# Substitutions in a minibinder against a Leifsonia protein

The target was a putative membrane-anchored protein from Leifsonia.

Target sequence: MSDREEQLLALDRQIRDRESRTAEDLATIRVLSEQWASYAHVMRVHSERFEEAGVRLDAKNYFVQKGLAASRELDAYVSRLAGDHAELLDETERSLRSASEAELERLRREKADVSWG

Starting binder sequence: MSKKDEKAFFEMFVNMLKKRLKFFKKLWKKFKSLLKDYAERFGDDGDDEVKKSKKRLSKYDKEFNKFLDKVFRDFKEFAEED

In silico complex, binder last:
């Protein structure tokens, strides 16, 4: 097998490896996005249940009122945090796609150059 | 409303908060692993993306810890007022 043939096989492997790893990373981002959305939903349900329990115990009680206030602050913060992470994951996805496309284009140009030469 | 009921109510809130913390840490570890792999595969461009993401996530982590400190301080003061 010639040196040129070895170079072309190596480049083909690099292209396939890049494509495969990009697909894996994108799948991981999708899973994380789904888990953050699920987390935000579950935490909202828990906050609602906590508030219902407090109201049933004694809605006008000072300690219940403090607990409900803390629960609402936590819910607002969790919602903001989930949104911030969703934005970060979207930005990371776009960066990953762009970097992968650029690197694949570079590898394909290198393969064409080797083929010519 | 009894002191026993008040304490049980706050314990329920604290337990819910601990579960939220545990889950945040789990998701955060997964995302850090993704960023590390990204940096290793994409060189300087990957390193820049990792730096940006780490800075933002560190800011979120600091803000969350400040919130937790406030909530636990308030809980401690509440328990000691008895």
């Amino acid at each position: 097998m010639s040196d040129r043939e070895e170079q072309l096989l190596a480049l083909d492997r690099q292209i396939r490896d890049r494509e495969s790893r990009t697909a894996e990373d994108l799948a991981t981002i999708r899973v994380l996005s789904e888990q953050w959305a699920s987390y935000a939903h579950v935490m909202r349900v828990h906050s609602e249940r906590f508030e219902e329990a407090g109201v049933r115990l004694d809605a006008k009680n000072y300690f219940v009122q403090k607990g409900l206030a803390a629960s609402r602050e936590l819910d607002a913060y969790v919602s903001r945090l989930a949104g911030d992470h969703a934005e970060l994951l979207d930005e990371t996805e776009r960066s990953l796609r762009s970097a992968s496309e650029a690197e694949l284009e570079r590898l394909r140009r290198e393969k064409a150059d080797v083929s010519w030469g | 409303m009894s002191k026993k009921d008040e304490k049980a109510f706050f314990e329920m809130f604290v337990n819910m908060l601990k579960k939220r913390l545990k889950f945040f840490k789990k998701l955060w570890k997964k995302f850090k692993s993704l960023l590390k792999d990204y940096a290793e595969r994409f060189g300087d461009d990957g390193d820049d993306e990792v730096k940006k993401s780490k800075k933002r996530l560190s800011k979120y982590d600091k803000e969350f810890n400040k919130f937790l400190d406030k909530v636990f301080r308030d809980f401690k003061e509440f328990a000691e007022e008895d």

All structures were generated by a model, and all effects on binding were predicted from them rather than measured.

## R41Q/F42D

The first candidate replaced binder Arg41 with glutamine and Phe42 with aspartate. The starting design could not be placed reliably on the target, so neither residue had assignable contacts. By the model's reckoning, R41Q/F42D bound about as well as the start, which remained the running best. The candidate's placement was also uncertain, leaving no structural explanation.

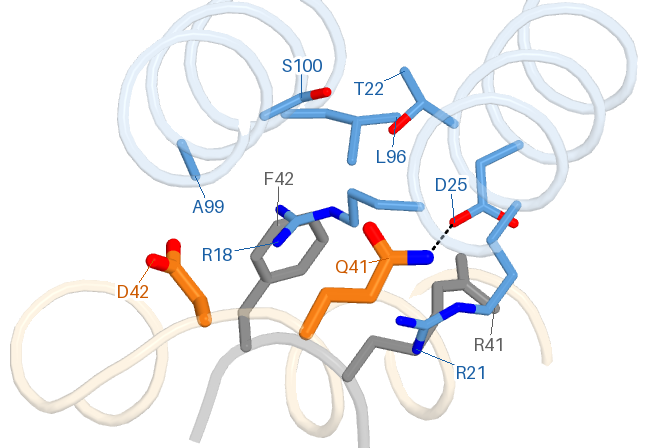
Binder substitutions R41Q/F42D, with old side chains in gray, new ones in orange, and target residues including Arg18, Asp25 and Leu96 in blue. Dashes in these pictures mark polar contacts in a single prediction; the discussion ignores those that don't recur across predictions.

## F31Q

Binder Phe31, a helical residue whose partners were likewise undefined, became glutamine. F31Q was expected to strengthen binding and became the running best. The binder now adopted a defined pose, in which Gln31 hydrogen-bonded to target Trp36 and His85 and packed against His85 and Leu89. An amide can make directional bonds that a phenyl ring cannot, and these probably helped fix the binder's register along the target helices.

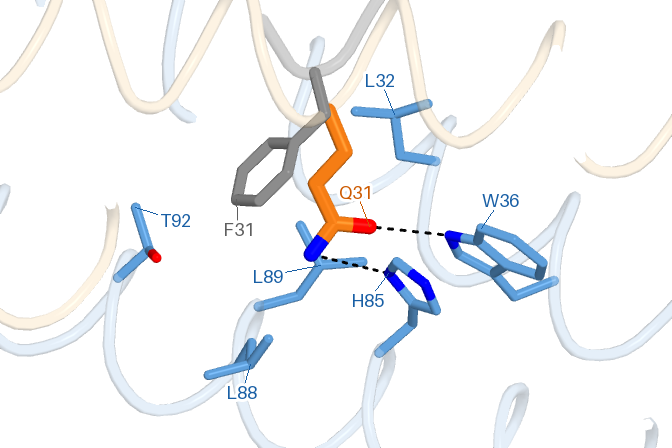
Binder substitution F31Q with target Leu32, Trp36, His85 and Leu89.

## F9S/L35Q

Binder Phe9, which lay against target Phe50, Gly54, Leu57 and Val64, became serine, while binder Leu35, which touched target Thr92, became glutamine. In the modelled complex the pair was affinity-neutral, and it was not retained. Ser9 had no persistent partner, whereas Gln35 packed against target Leu88 and hydrogen-bonded to Thr92. Gains at one site may have offset losses at the other, but neither substitution was examined alone.

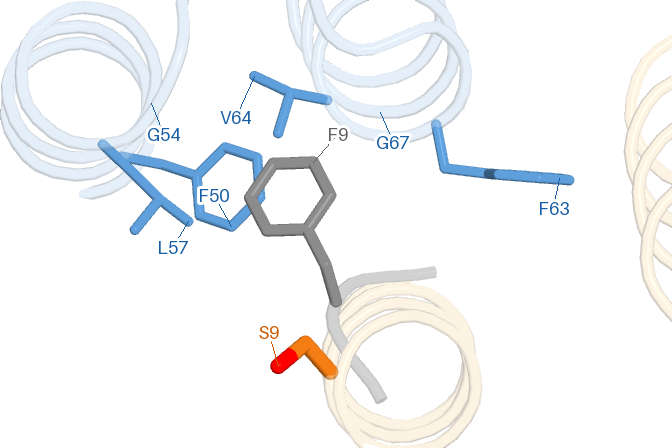
Binder substitution F9S with target Phe50, Gly54, Leu57 and Val64.

## E6F/R56K

This candidate changed binder Glu6 to phenylalanine and Arg56 to lysine. Glu6 had hydrogen-bonded to target Asn61 and touched Phe63, while binder Arg56 had no stable contact. The model rated E6F/R56K about as good a binder as the running best, which stayed in place. Phe6 packed against target Asn61 and Val64, and Lys56 formed a salt bridge with target Glu91. These contacts may have done no more than replace what Glu6 had supplied.

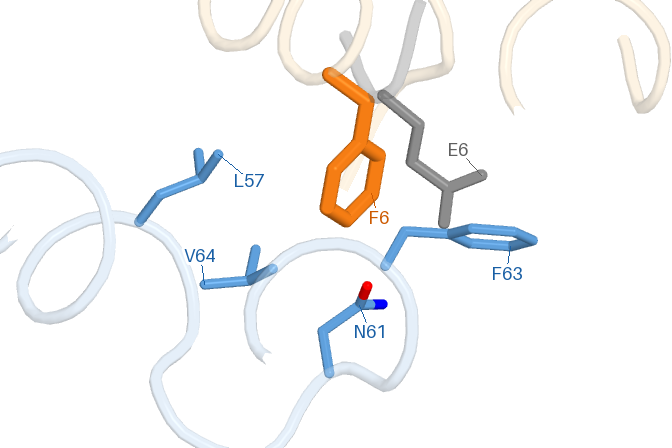
Binder substitution E6F beside target Leu57, Asn61, Phe63 and Val64.

## L34E

Binder Leu34, which rested on target Ile29, was changed to glutamate. The prediction was that L34E left binding essentially unchanged, and it was not carried forward. Glu34 lay against target Thr28 and Leu32, while binder Tyr38 moved from target Ser95 and Leu96 to Asp25 and Ile29. This region apparently accommodated the charge by exchanging one set of contacts for a comparable one.

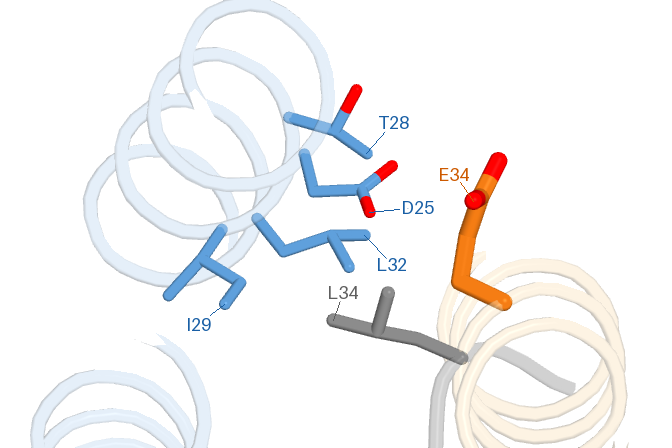
Binder substitution L34E with target Asp25, Thr28, Ile29 and Leu32.

## K30E

Binder Lys30 packed against target Leu32, and substitution with glutamate reversed its charge. K30E was computed to be an affinity-reducing change, so lysine was kept. The binder no longer had a dependable pose, and no new contacts could be assigned. The long hydrocarbon stem of lysine may cover Leu32 better than the shorter glutamate does, although an effect of charge could not be excluded.

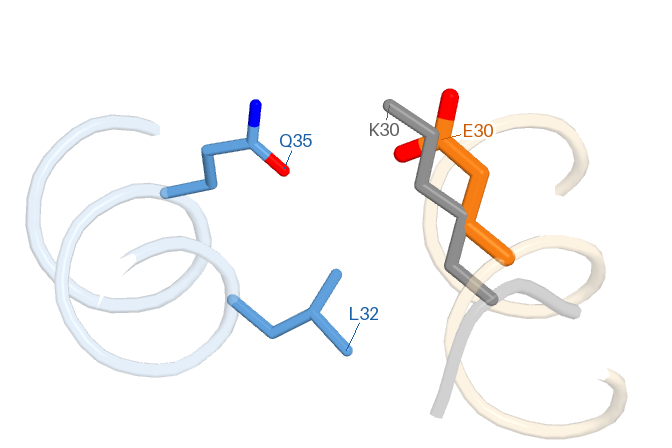
Binder substitution K30E near target Leu32 and Gln35.

## R20A/D37R

Binder Arg20 became alanine and Asp37 became arginine. Arg20 had packed against target Met43 and Leu74, formed a salt bridge with Asp75, and hydrogen-bonded to the Met43 backbone, while its own backbone bonded to target Tyr39. Asp37 had no regular partner. By the model's estimate, R20A/D37R was a far stronger binder than the running best, and both substitutions were carried forward with F31Q.

Ala20 kept the contacts with target Tyr39 and Met43, and binder Met16 gained packing against target Ser47 and Ser71. Arg37 formed a salt bridge with target Asp25, taking over from binder Arg41. The small alanine may have let the helices settle together, and arginine plausibly suited the acidic Asp25 better than aspartate had. The two contributions could not be separated.

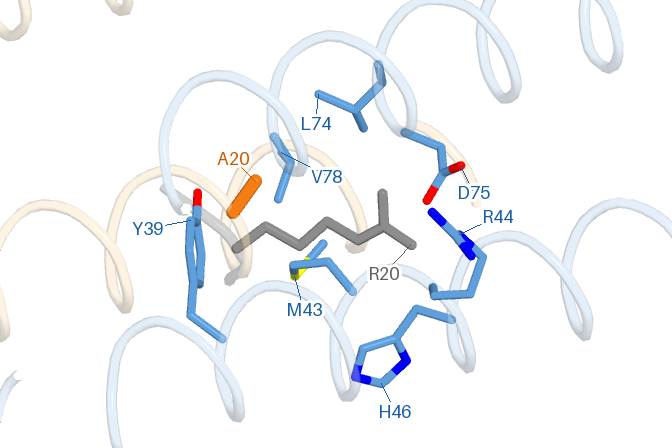
Binder substitution R20A with target Tyr39, Met43, Leu74 and Asp75.

## K19Q

Binder Lys19, which leaned on target His46, was replaced with glutamine. Binding was expected to stay about the same, and K19Q was set aside. Gln19 touched target Met43 instead. Both side chains offer methylene groups beneath a polar tip, and such modest packing may be all that this position contributed.

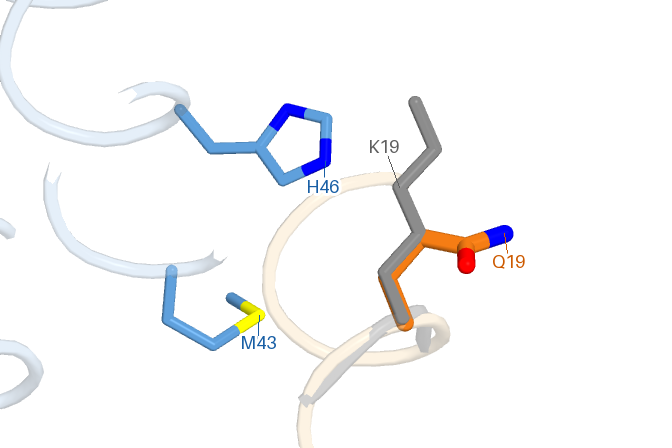
Binder substitution K19Q beside target Met43 and His46.

## R56D

Aspartate replaced binder Arg56, which in the running best now packed against target Leu88 and formed a salt bridge with Glu91. For the modelled complex, R56D was an affinity-neutral change, and it was not adopted. Asp56 made no lasting contact with the target. Together with the earlier lysine variant, this suggested that the ion pair with Glu91 added little, as is common for salt bridges exposed to water.

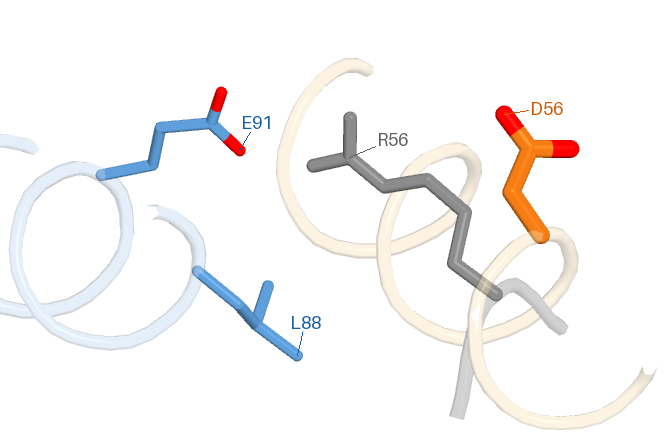
Binder substitution R56D with target Leu88 and Glu91.

## M16E/F64Y

Binder Met16, surrounded by target His46, Ser47, Phe50, Ser71 and Leu74, became glutamate. Binder Phe64, which lay against target Tyr77 and Leu81, became tyrosine. The model judged M16E/F64Y a far weaker binder than the running best, and it was discarded.

Glu16 retained only the contact with target His46, and Tyr64 had no consistent partner. Placing a carboxylate among largely nonpolar neighbors carries a high desolvation cost, and the added tyrosine hydroxyl may also have fitted poorly. Either substitution, or both, could have caused the decline.

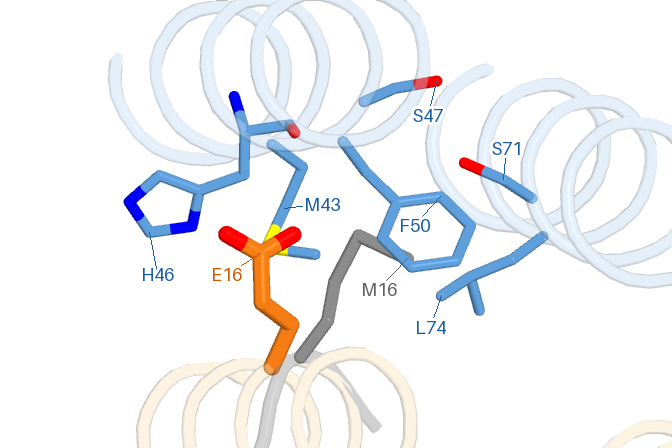
Binder substitution M16E with target His46, Ser47, Phe50, Ser71 and Leu74.

## M1I

Met1, in the binder's N-terminal loop, touched target Leu57, Asn61 and Val64 and was changed to isoleucine. M1I was predicted to make little difference to binding, so methionine stayed. Ile1 kept the contacts with target Leu57 and Asn61 but not Val64. A flexible chain end could probably present either hydrophobic side chain to similar effect.

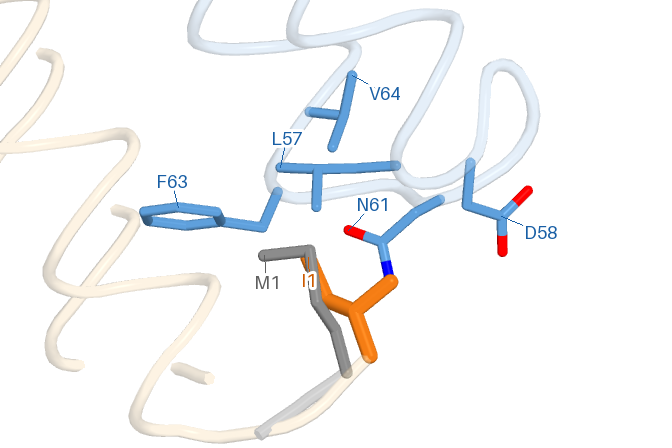
Binder substitution M1I near target Leu57, Asn61 and Val64.

## F24D/Y60L

Binder Phe24 became aspartate and Tyr60 became leucine. The former had contacted target Trp36, Leu81 and His85, and the latter target Leu81, Asp84 and His85. The combined change was neutral for computed affinity, and the running best was unchanged.

Asp24 touched only target Leu81, while Leu60 lay against target Tyr77, Arg80 and Leu81. Binder Ser53 and Leu57 gained packing against target Leu88 and Asp84, respectively, and binder Glu63 formed a salt bridge with target Arg80. This rearrangement may have compensated for removing the aromatic rings.

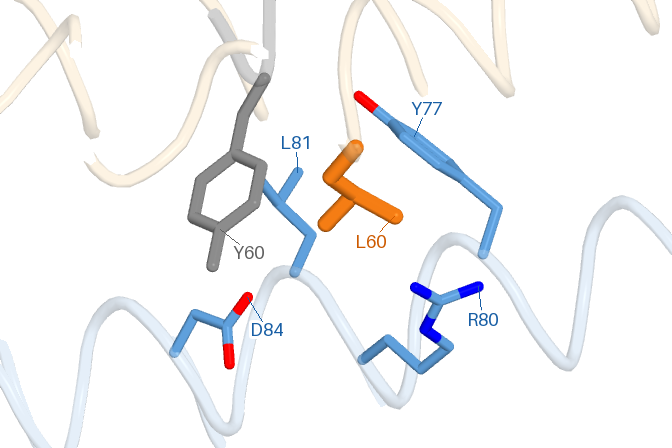
Binder substitution Y60L, with the old binder laid onto the new pose, beside target Tyr77, Arg80, Leu81 and Asp84.

## F78E

Near the binder's C-terminus, Phe78 packed against target Tyr62, Phe63 and Lys66 and was replaced with glutamate. By the model's reckoning, F78E was a stronger binder, and it became the running best. Glu78 stayed against target Phe63 and Lys66 but left Tyr62. A negative charge near Lys66 may have been favorable, although no salt bridge was seen and the contacts alone did not explain the gain.

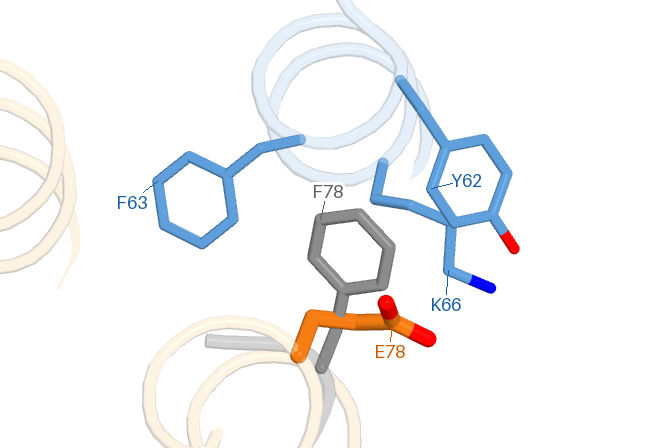
Binder substitution F78E with target Tyr62, Phe63 and Lys66.

## E78Q

The newly introduced binder Glu78, in contact with target Phe63 and Lys66, was changed to glutamine. E78Q was expected to weaken binding, and glutamate was retained. Gln78 touched only target Tyr62, and farther away binder Leu27 and Gln31 lost contact with target Leu32. Because glutamate outperformed both the similarly sized glutamine and the larger phenylalanine, its charge was the likeliest source of its advantage.

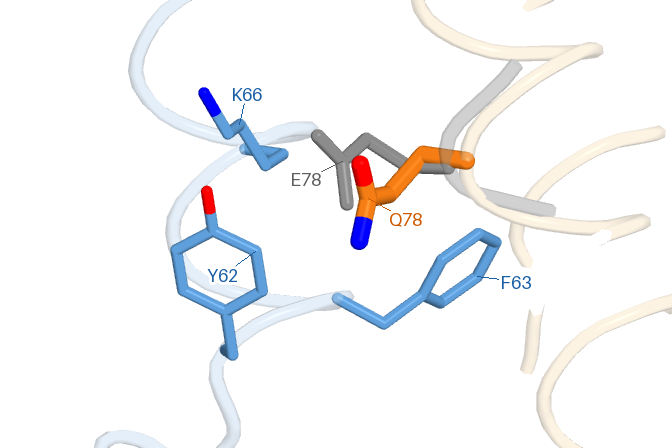
Binder substitution E78Q beside target Tyr62, Phe63 and Lys66.

## F10Y

Binder Phe10, which only grazed target Phe63, became tyrosine. In the modelled complex F10Y reduced affinity, and it was not kept. Tyr10 made equally marginal contact with Phe63, so the local contacts did not account for the result. Binder Leu27 and Gln31 again lost their packing against target Leu32, suggesting that the hydroxyl may have altered how the binder sat as a whole.

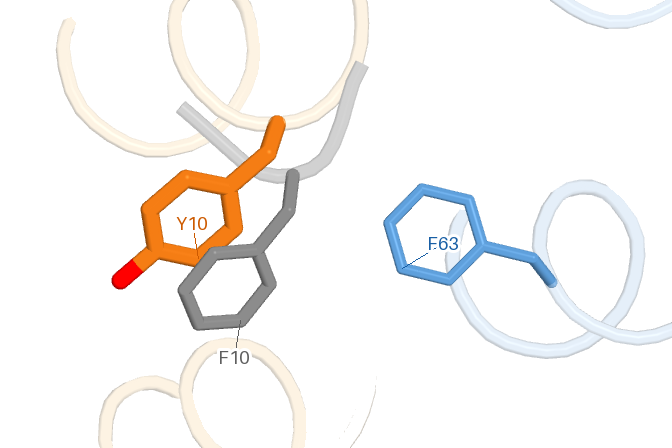
Binder substitution F10Y near target Phe63.

## Y38F

Binder Tyr38, which rested against target Ser95 and Leu96, became phenylalanine. The model placed Y38F level with the running best as a binder, and tyrosine remained. Phe38 kept these contacts and also reached target Ala99, so the hydroxyl appeared dispensable. Binder Arg41 traded its bonds to target Arg18, Thr22 and Glu103 for a salt bridge with Asp25, consistent with an adaptable polar edge.

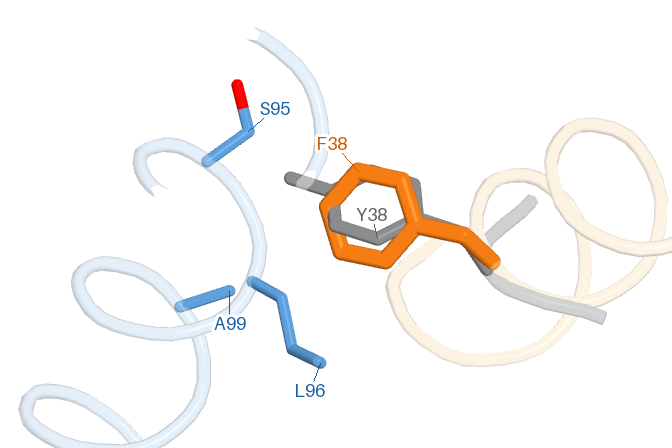
Binder substitution Y38F with target Ser95, Leu96 and Ala99.

## L68W

Binder Leu68, in glancing contact with target Leu74, was replaced with tryptophan. The prediction was that L68W greatly weakened binding, and it was rejected. Trp68 found no stable partner on the target. Elsewhere, binder Phe24 separated from target Tyr39, and binder Leu27 and Gln31 from target Leu32. The bulky indole may have disturbed the binder's own packing, since the small change in direct contact did not explain so large an effect.

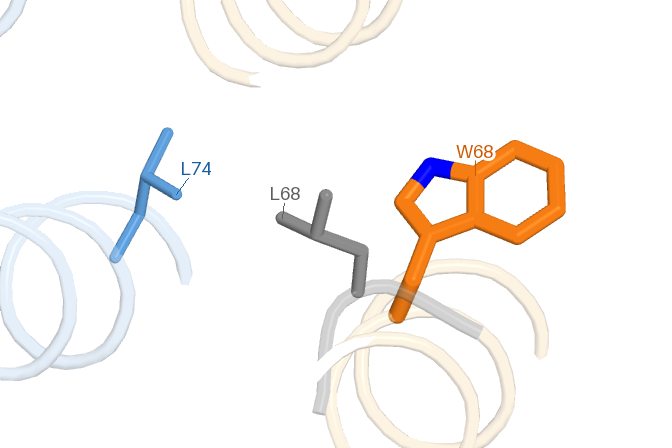
Binder substitution L68W near target Leu74.

## F31Q/R20A/D37R/F78E

The best design overall combined F31Q, R20A/D37R and F78E. It was predicted to bind far better than the start, and its interface was modelled with confidence.

Final binder sequence: MSKKDEKAFFEMFVNMLKKALKFFKKLWKKQKSLLKRYAERFGDDGDDEVKKSKKRLSKYDKEFNKFLDKVFRDFKEEAEED

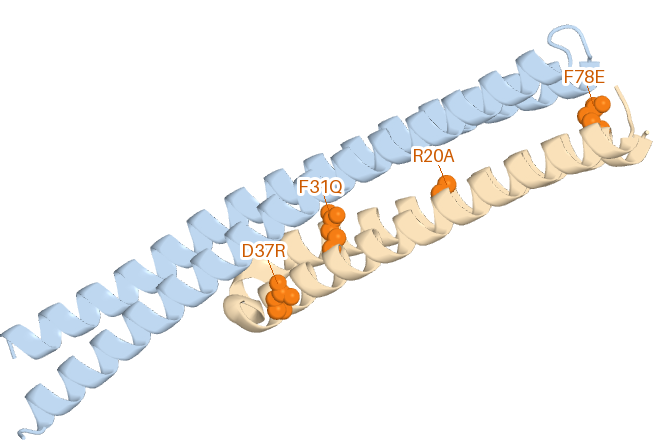
The whole final complex, with the target in pale blue, the binder in pale orange, and side chains that differ from the start as orange spheres.

The predictions favored a long, mostly hydrophobic helical face. Binder Phe9, Met12, Phe13 and Met16 gathered around target Phe50, binder Phe23, Phe24 and Leu27 around target Tyr39, and binder Tyr60, Phe64 and Phe67 along the target helix bearing Tyr77 and Leu81. Polar side chains were favored at particular sites: glutamine at binder position 31 for target Trp36 and His85, and glutamate at binder position 78 near target Lys66. A small alanine at position 20 against target Met43 and an arginine at position 37 opposite target Asp25 were supported only as a pair.

The predictions also favored keeping binder Lys30, Phe10 and Leu68, since the substitutions tried there cost either the defined pose or the packing around target Leu32. They argued against an acid at position 30, a hydroxyl on the ring at 10, tryptophan at 68, and the M16E/F64Y combination. Binder positions 1, 19, 34, 38 and 56 tolerated the alternatives examined, with no clear gain in predicted affinity.